Side-chain replacements in a minibinder against thiamine-phosphate pyrophosphorylase

The binder covered a mostly helical surface of thiamine-phosphate pyrophosphorylase from Pseudarcicella hirudinis, where leucines lay among histidines, glutamines and charged residues. The binder was 73 residues long and met this surface with its second and third helices and the loop between them. All structures and binding changes described here were computed, and none was measured.

Target sequence: MMKLIVISNPTSLVNEKDLIQQLFESGLETFHLRKPEMSSDEFEHFLKEIKPQFLRRIVIHAHHQLINRYNLKGIHLTGRLLEEMDKLELKQLVKKIRTRGLTVSASLHSLEEITALPVSLDYVFLSPVYHSISKAGYPAGFELPDLKRFFQKTEIKTPVIALGGVSAEKIMELREIGFSGTALLGSIWQAENPLINWQKSLENTQNSAV

Starting binder, the first running best: MREEYERAWEELQERFARFMRNGPEMSPEEIERFLDEFLDVALEIREHTSDPEVLEILRRMLRQIVEVIDDDR

Predicted structure:
Amino acid sequence: MMKLIVISNPTSLVNEKDLIQQLFESGLETFHLRKPEMSSDEFEHFLKEIKPQFLRRIVIHAHHQLINRYNLKGIHLTGRLLEEMDKLELKQLVKKIRTRGLTVSASLHSLEEITALPVSLDYVFLSPVYHSISKAGYPAGFELPDLKRFFQKTEIKTPVIALGGVSAEKIMELREIGFSGTALLGSIWQAENPLINWQKSLENTQNSAV
Amino acid sequence: MREEYERAWEELQERFARFMRNGPEMSPEEIERFLDEFLDVALEIREHTSDPEVLEILRRMLRQIVEVIDDDR
């Protein structure tokens, strides 16, 4: 079954927390909270305003010690953290977190990084999948036939989630290519009606079984 | 802030020194609890610095902790 993930907008938005809770009420099971400019206190305050029953659906990208105070879903390692940890530290960290029943995920940007992982994670993001201009102005993306060939010819232990340019209309294509799931960002937060786009994405994810 | 990270770093070094003195007398459960706490603080430190000297010291500390665990087996 394909995973369907929503990642927070990196900056704060009006009524954002209300929308997040509406997404949870509408069936969102995994939400990635990424706020790179929030201090530890601001990040904790954000979590306190979410209904407690939804905290276990939240994966955090920073301030990871908050897993000791809140019943969260897991942690997400940035590319920088992943590059800086040696293999021993990563293996020990993954063991620690998964033994607690929490998930570990990470962001990857190349197919080589997927095969080079020294330990399987609960999942990884591969981004950006669709061609776009990155924040730094670099062209980015993958050729879809190359991705399909990679998934057909490579034994992959860690589920790979497509991120970058993903919308409801692309979910069926990404499943056919071989992704284990999709992550939404702009198609939710930049949409005129985020809940409609969420519902379409959920339907496309679930209907792929029929 | 940077001051909070610096306190975490100093505290980690003190706790590590204590671990190395007391490790042979610690139960497996106590050693595992220390490793868990070390990993939490190490991740916080990595979130705040990429100083190669700090990162190398963290790597050496972890290796020594794991060696104590392996020798106890």

Round 1. The modeled complex suggested that R46K, S50K and L55I together greatly loosened binding. In the starting binder, R46 had hydrogen-bonded to target R80 and E84 and formed a salt bridge with E89. S50 had also bonded to R80 and E84, and L55 had rested against E84. The variant could not be placed reliably on the target. Disruption of this polar network was a plausible cause, but no single replacement could be blamed, and all were discarded.

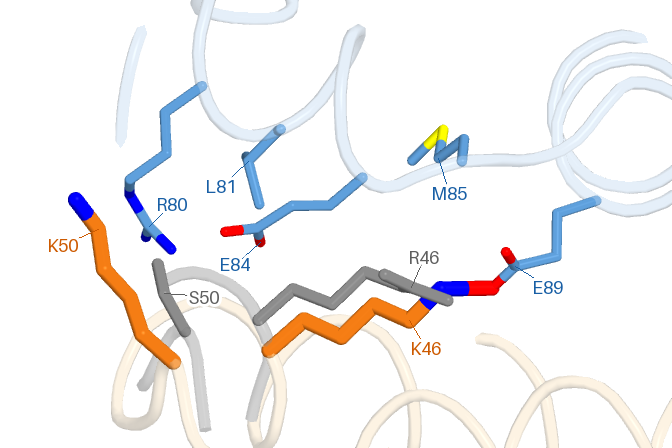
R46K and S50K near target R80, E84 and E89, with old side chains in gray, new ones in orange and target residues in blue. Only one of the repeated predictions is pictured each time, with dashes for its possible hydrogen bonds; the text goes by what most predictions agree on, which may be fewer bonds.

Round 2. For predicted binding, D40I was beneficial. The aspartate, in binder helix 2, had hydrogen-bonded to target Q65 and N68 and paired with K96. Isoleucine instead packed against target H64, Q65 and I67, while binder E32, D36 and L35 formed new contacts with K96. Binder E47, S50 and L55 each lost a contact. Nonpolar packing apparently suited this position, with other acidic residues taking over the lysine. D40I entered the running best.

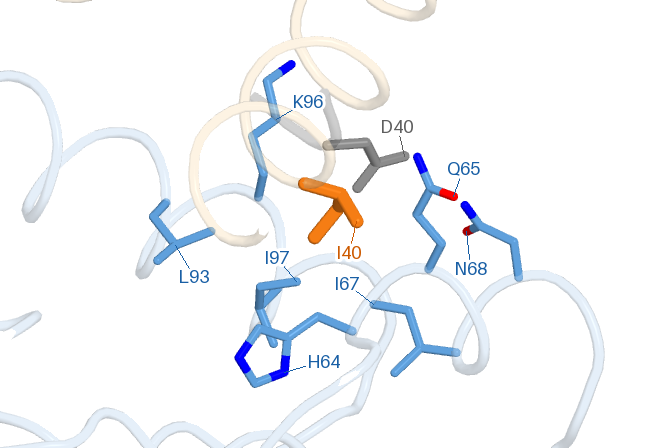
D40I beside target H64, Q65, I67, N68 and K96.

Round 3. The combination of E44L, L62A and Q64A was predicted to reduce affinity. Binder E44 had hydrogen-bonded to the target backbone at H63 and H64, whereas leucine, whose side chain cannot form such bonds, only grazed Q65. Shortening binder L62 in helix 3 preserved contact with target E89 but lost L88. Binder position 64 made no lasting contact in either form. The losses at 44 or 62 might have explained the decline, and the set was dropped.

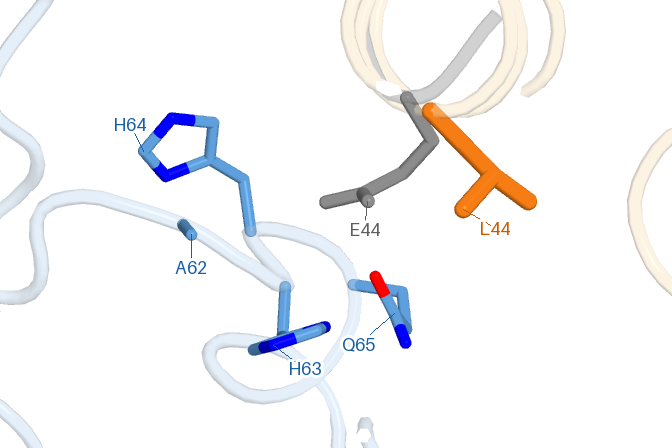
E44L beside target A62, H63, H64 and Q65.

Round 4. The L55N mutant looked like an improvement in the model. Leucine, in binder helix 3, had by now only brushed target E84, whereas the asparagine hydrogen-bonded to its backbone. Binder S50 regained its bond to E84, R46 packed against the same residue, and E47 bonded to the backbone of target H63, although I40 lost contact with H64. A small amide probably served this polar edge better than a hydrocarbon did. L55N joined D40I in the running best.

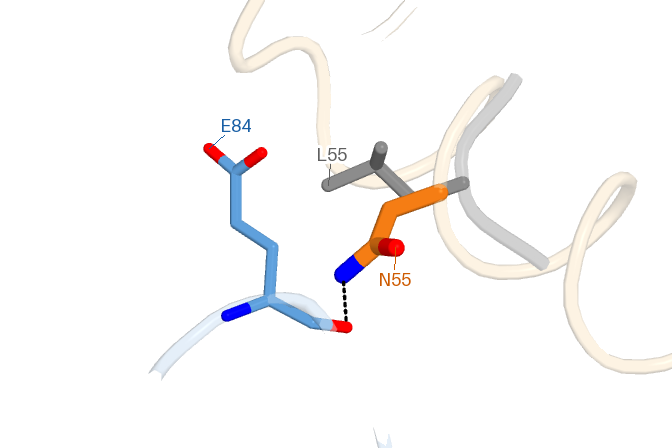
L55N beside target E84.

Round 5. With I57T, predicted affinity showed no real departure from the running best. Neither isoleucine nor threonine at this position in binder helix 3 made a steady contact with the target, so the added polarity presumably had little to act on. The replacement was not kept.

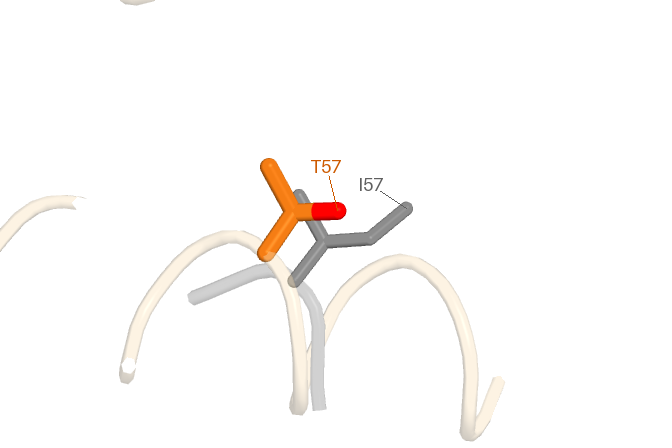
I57T, with no target residue close enough to be drawn.

Round 6. The modeled complex suggested that E53D left binding essentially unchanged. The replacement shortened an acidic side chain in binder helix 3 that had no persistent target partner before or after. Binder E47 gained a contact with target L81, to no evident benefit, and the running best stood.

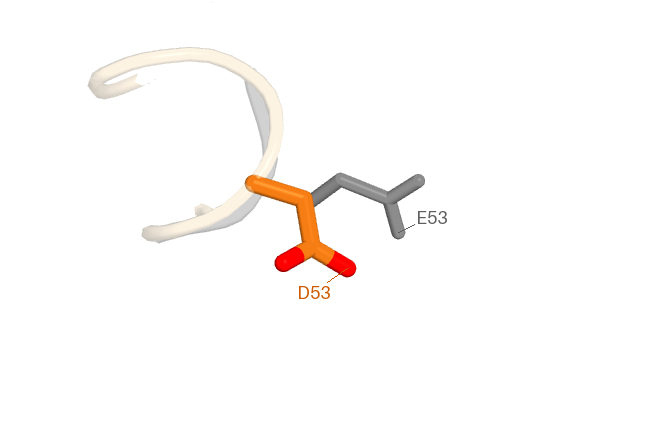
E53D, with no target residue near enough to appear.

Round 7. For predicted binding, L43F was strongly detrimental. Leucine, in binder helix 2, had packed against target H64 and L93. Phenylalanine touched these and also I75, L77, L81 and M85, but binder L35 and L39 lost contact with target K96, and R46 no longer packed on E84. The rigid ring may have been too bulky for the hydrophobic pocket, shifting the rest of the helix. Touching more residues did not mean a better fit, and leucine was retained.

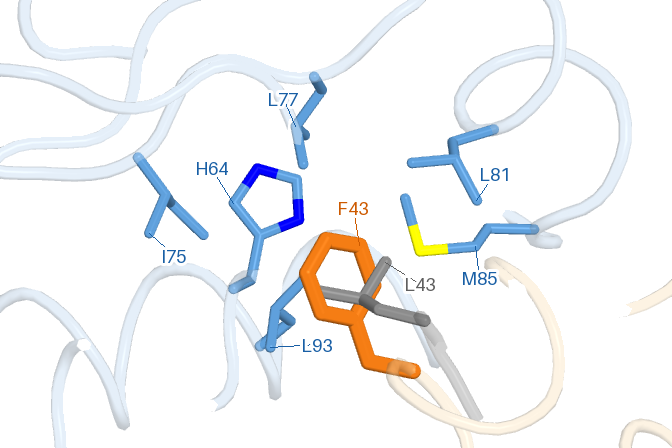
L43F among target H64, I75, L77, L81, M85 and L93.

Round 8. F16V was predicted to be neutral for affinity. This position lay in binder helix 1, and neither side chain engaged the target steadily, which probably explained why removing an aromatic ring mattered so little. The running best was unchanged.

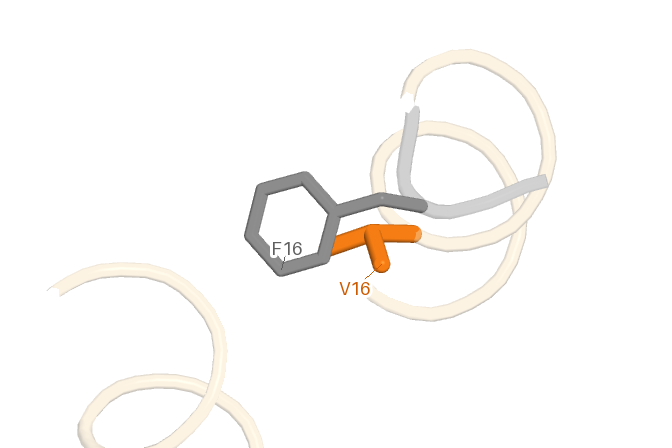
F16V, with no target residue within drawing range.

Round 9. The R59A mutant looked about even with the running best in the model. Arginine, in binder helix 3, had hydrogen-bonded to the backbone of target E84. Alanine lay against D86 instead, and binder R46 lost its packing on E84. The bond seemed dispensable, perhaps because other binder residues also held E84. With nothing gained, arginine stayed.

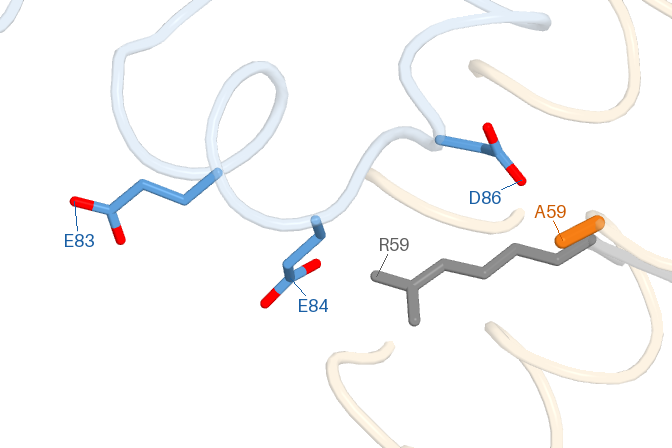
R59A near target E83, E84 and D86.

Round 10. With I40T, predicted affinity declined from the running best. Isoleucine had packed against target Q65, while threonine made only glancing contact with N68 and K96. The contacts of binder E32, L35 and D36 with K96, which had arrived with isoleucine, disappeared. Since isoleucine had now outperformed both aspartate and threonine, its larger nonpolar surface probably helped seat the helix. It was retained.

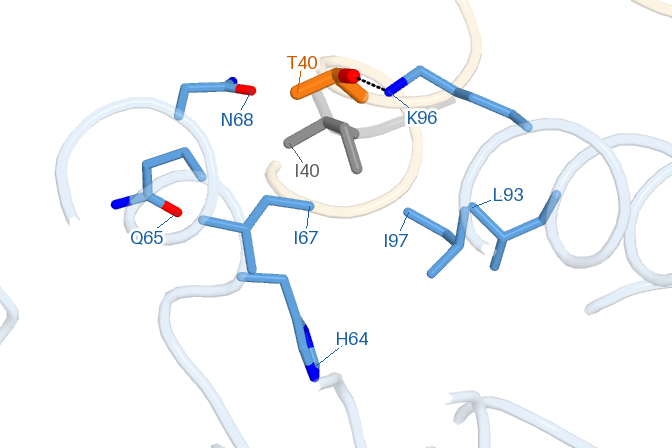
I40T beside target H64, Q65, I67, N68 and K96.

Round 11. The modeled complex suggested that L43K loosened binding severely. Binder L43 had rested on target H64 and L93, but with lysine no dependable bound arrangement emerged. Burying a charge among nonpolar residues would be expected to be costly. Together with the phenylalanine result, this implied that the pocket selected for both size and hydrophobicity. The variant was discarded.

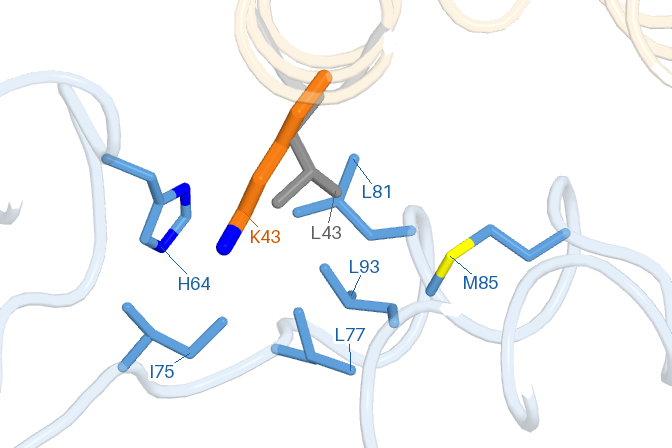
L43K laid onto the earlier design's pose, among target H64, L77, L81 and L93.

Round 12. For predicted binding, D36R was detrimental. The aspartate, in binder helix 2, had formed a salt bridge with target K96. Arginine still packed against K96 but brought its positive charge close to target R100. Binder L39 lost contact with K96, while E32 packed against it and E4 gained a bond to the backbone of target S40. Repulsion from the basic patch likely outweighed these gains, and the replacement was dropped.

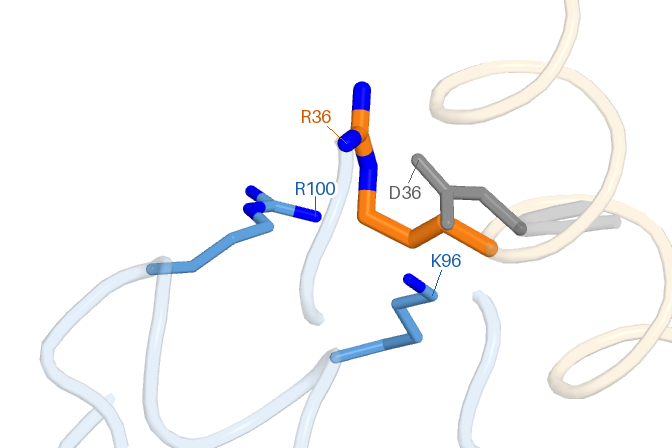
D36R beside target K96 and R100.

Round 13. E32D was predicted to leave affinity about the same. Both acidic side chains formed a salt bridge from binder helix 2 to target K96, whose long, flexible side chain could presumably accommodate the shorter partner. Binder E47 also picked up a contact with target L81. The running best kept its glutamate.

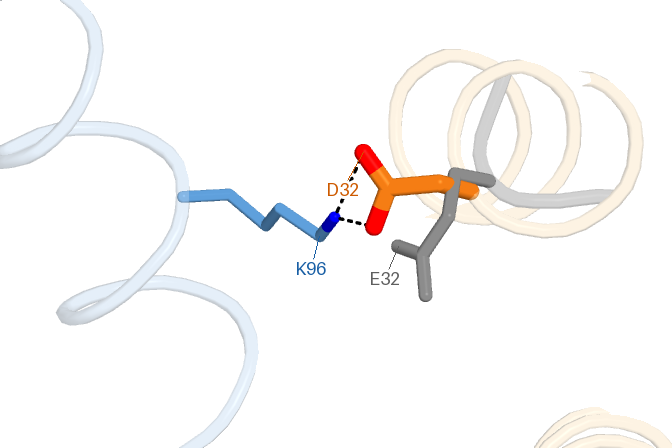
E32D beside target K96.

Round 14. The D36V mutant looked no better or worse in the model. Valine preserved the packing against target K96 but gave up the salt bridge. That bridge was apparently not essential, perhaps because binder E32 also paired with the lysine. This suggested that arginine had suffered more from its own charge than from the missing aspartate. D36V was not carried forward.

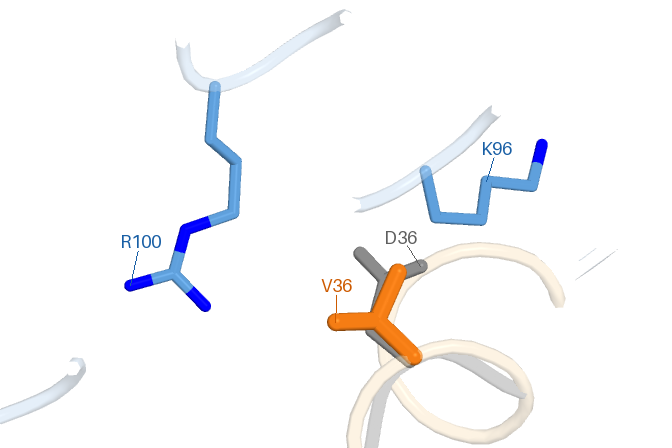
D36V beside target K96 and R100.

Round 15. With P28L, D36E and E53D together, predicted affinity improved over the running best. At binder position 36, the longer glutamate packed against both target K96 and R100, and its salt bridge was with R100 instead of K96. Binder E32 added a backbone hydrogen bond to K96. Positions 28 and 53 had no steady target contacts before or after, and E53D alone had been neutral. Giving each basic residue an acidic partner was an attractive explanation, but D36E was never tested alone, and P28L might have acted through the shape of helix 2. All three were kept.

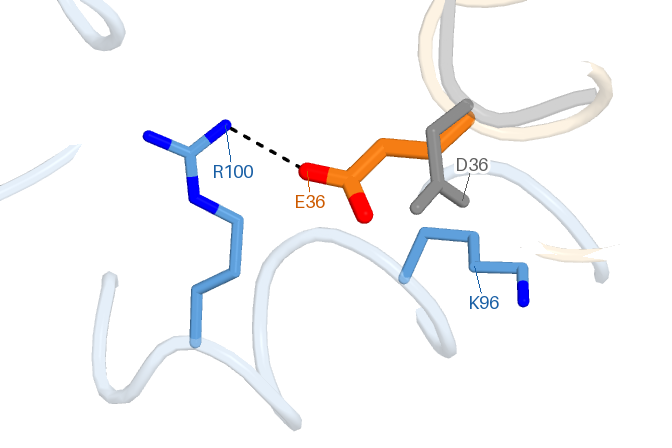
D36E beside target K96 and R100.

The best design overall carried P28L, D36E, D40I, E53D and L55N. It was predicted to bind far better than the starting binder, with a confidently modeled interface.

Final sequence: MREEYERAWEELQERFARFMRNGPEMSLEEIERFLEEFLIVALEIREHTSDPDVNEILRRMLRQIVEVIDDDR

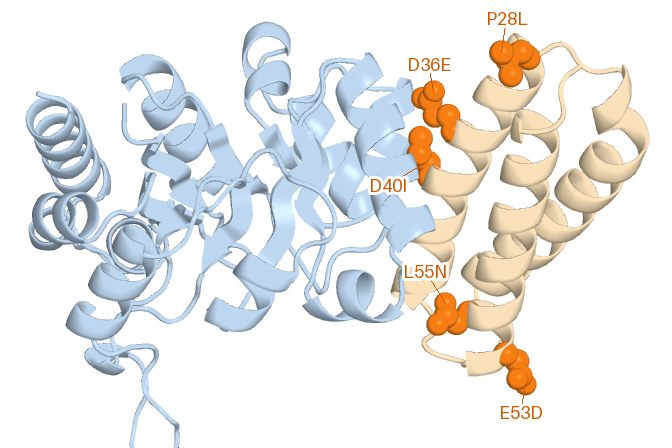
The whole final complex, with the target in pale blue, the binder in pale orange and the side chains that differ from the start as orange spheres.

The predictions favored an interface with a closely fitted nonpolar center and polar ends. At the center, binder position 43 was best served by leucine against target H64, L77 and L93, and position 40 by isoleucine against Q65 and I67. Binder L39, L62 and V66 extended the packing over target L88, Q92 and L93, although they were not tested individually.

At one end, target K96 and R100 were matched by acidic residues at binder positions 32 and 36, with aspartate tolerated at 32 and valine at 36. At the other, the predictions favored asparagine at binder position 55 for the backbone of target E84, next to R46 and S50, which bonded to R80 and E84. They argued against an aromatic ring or a charge at 43, a small polar residue at 40 and a positive charge at 36. Combined replacements that included R46 and S50, or E44 and L62, also fared worse in the models, while single replacements away from the interface made little predicted difference.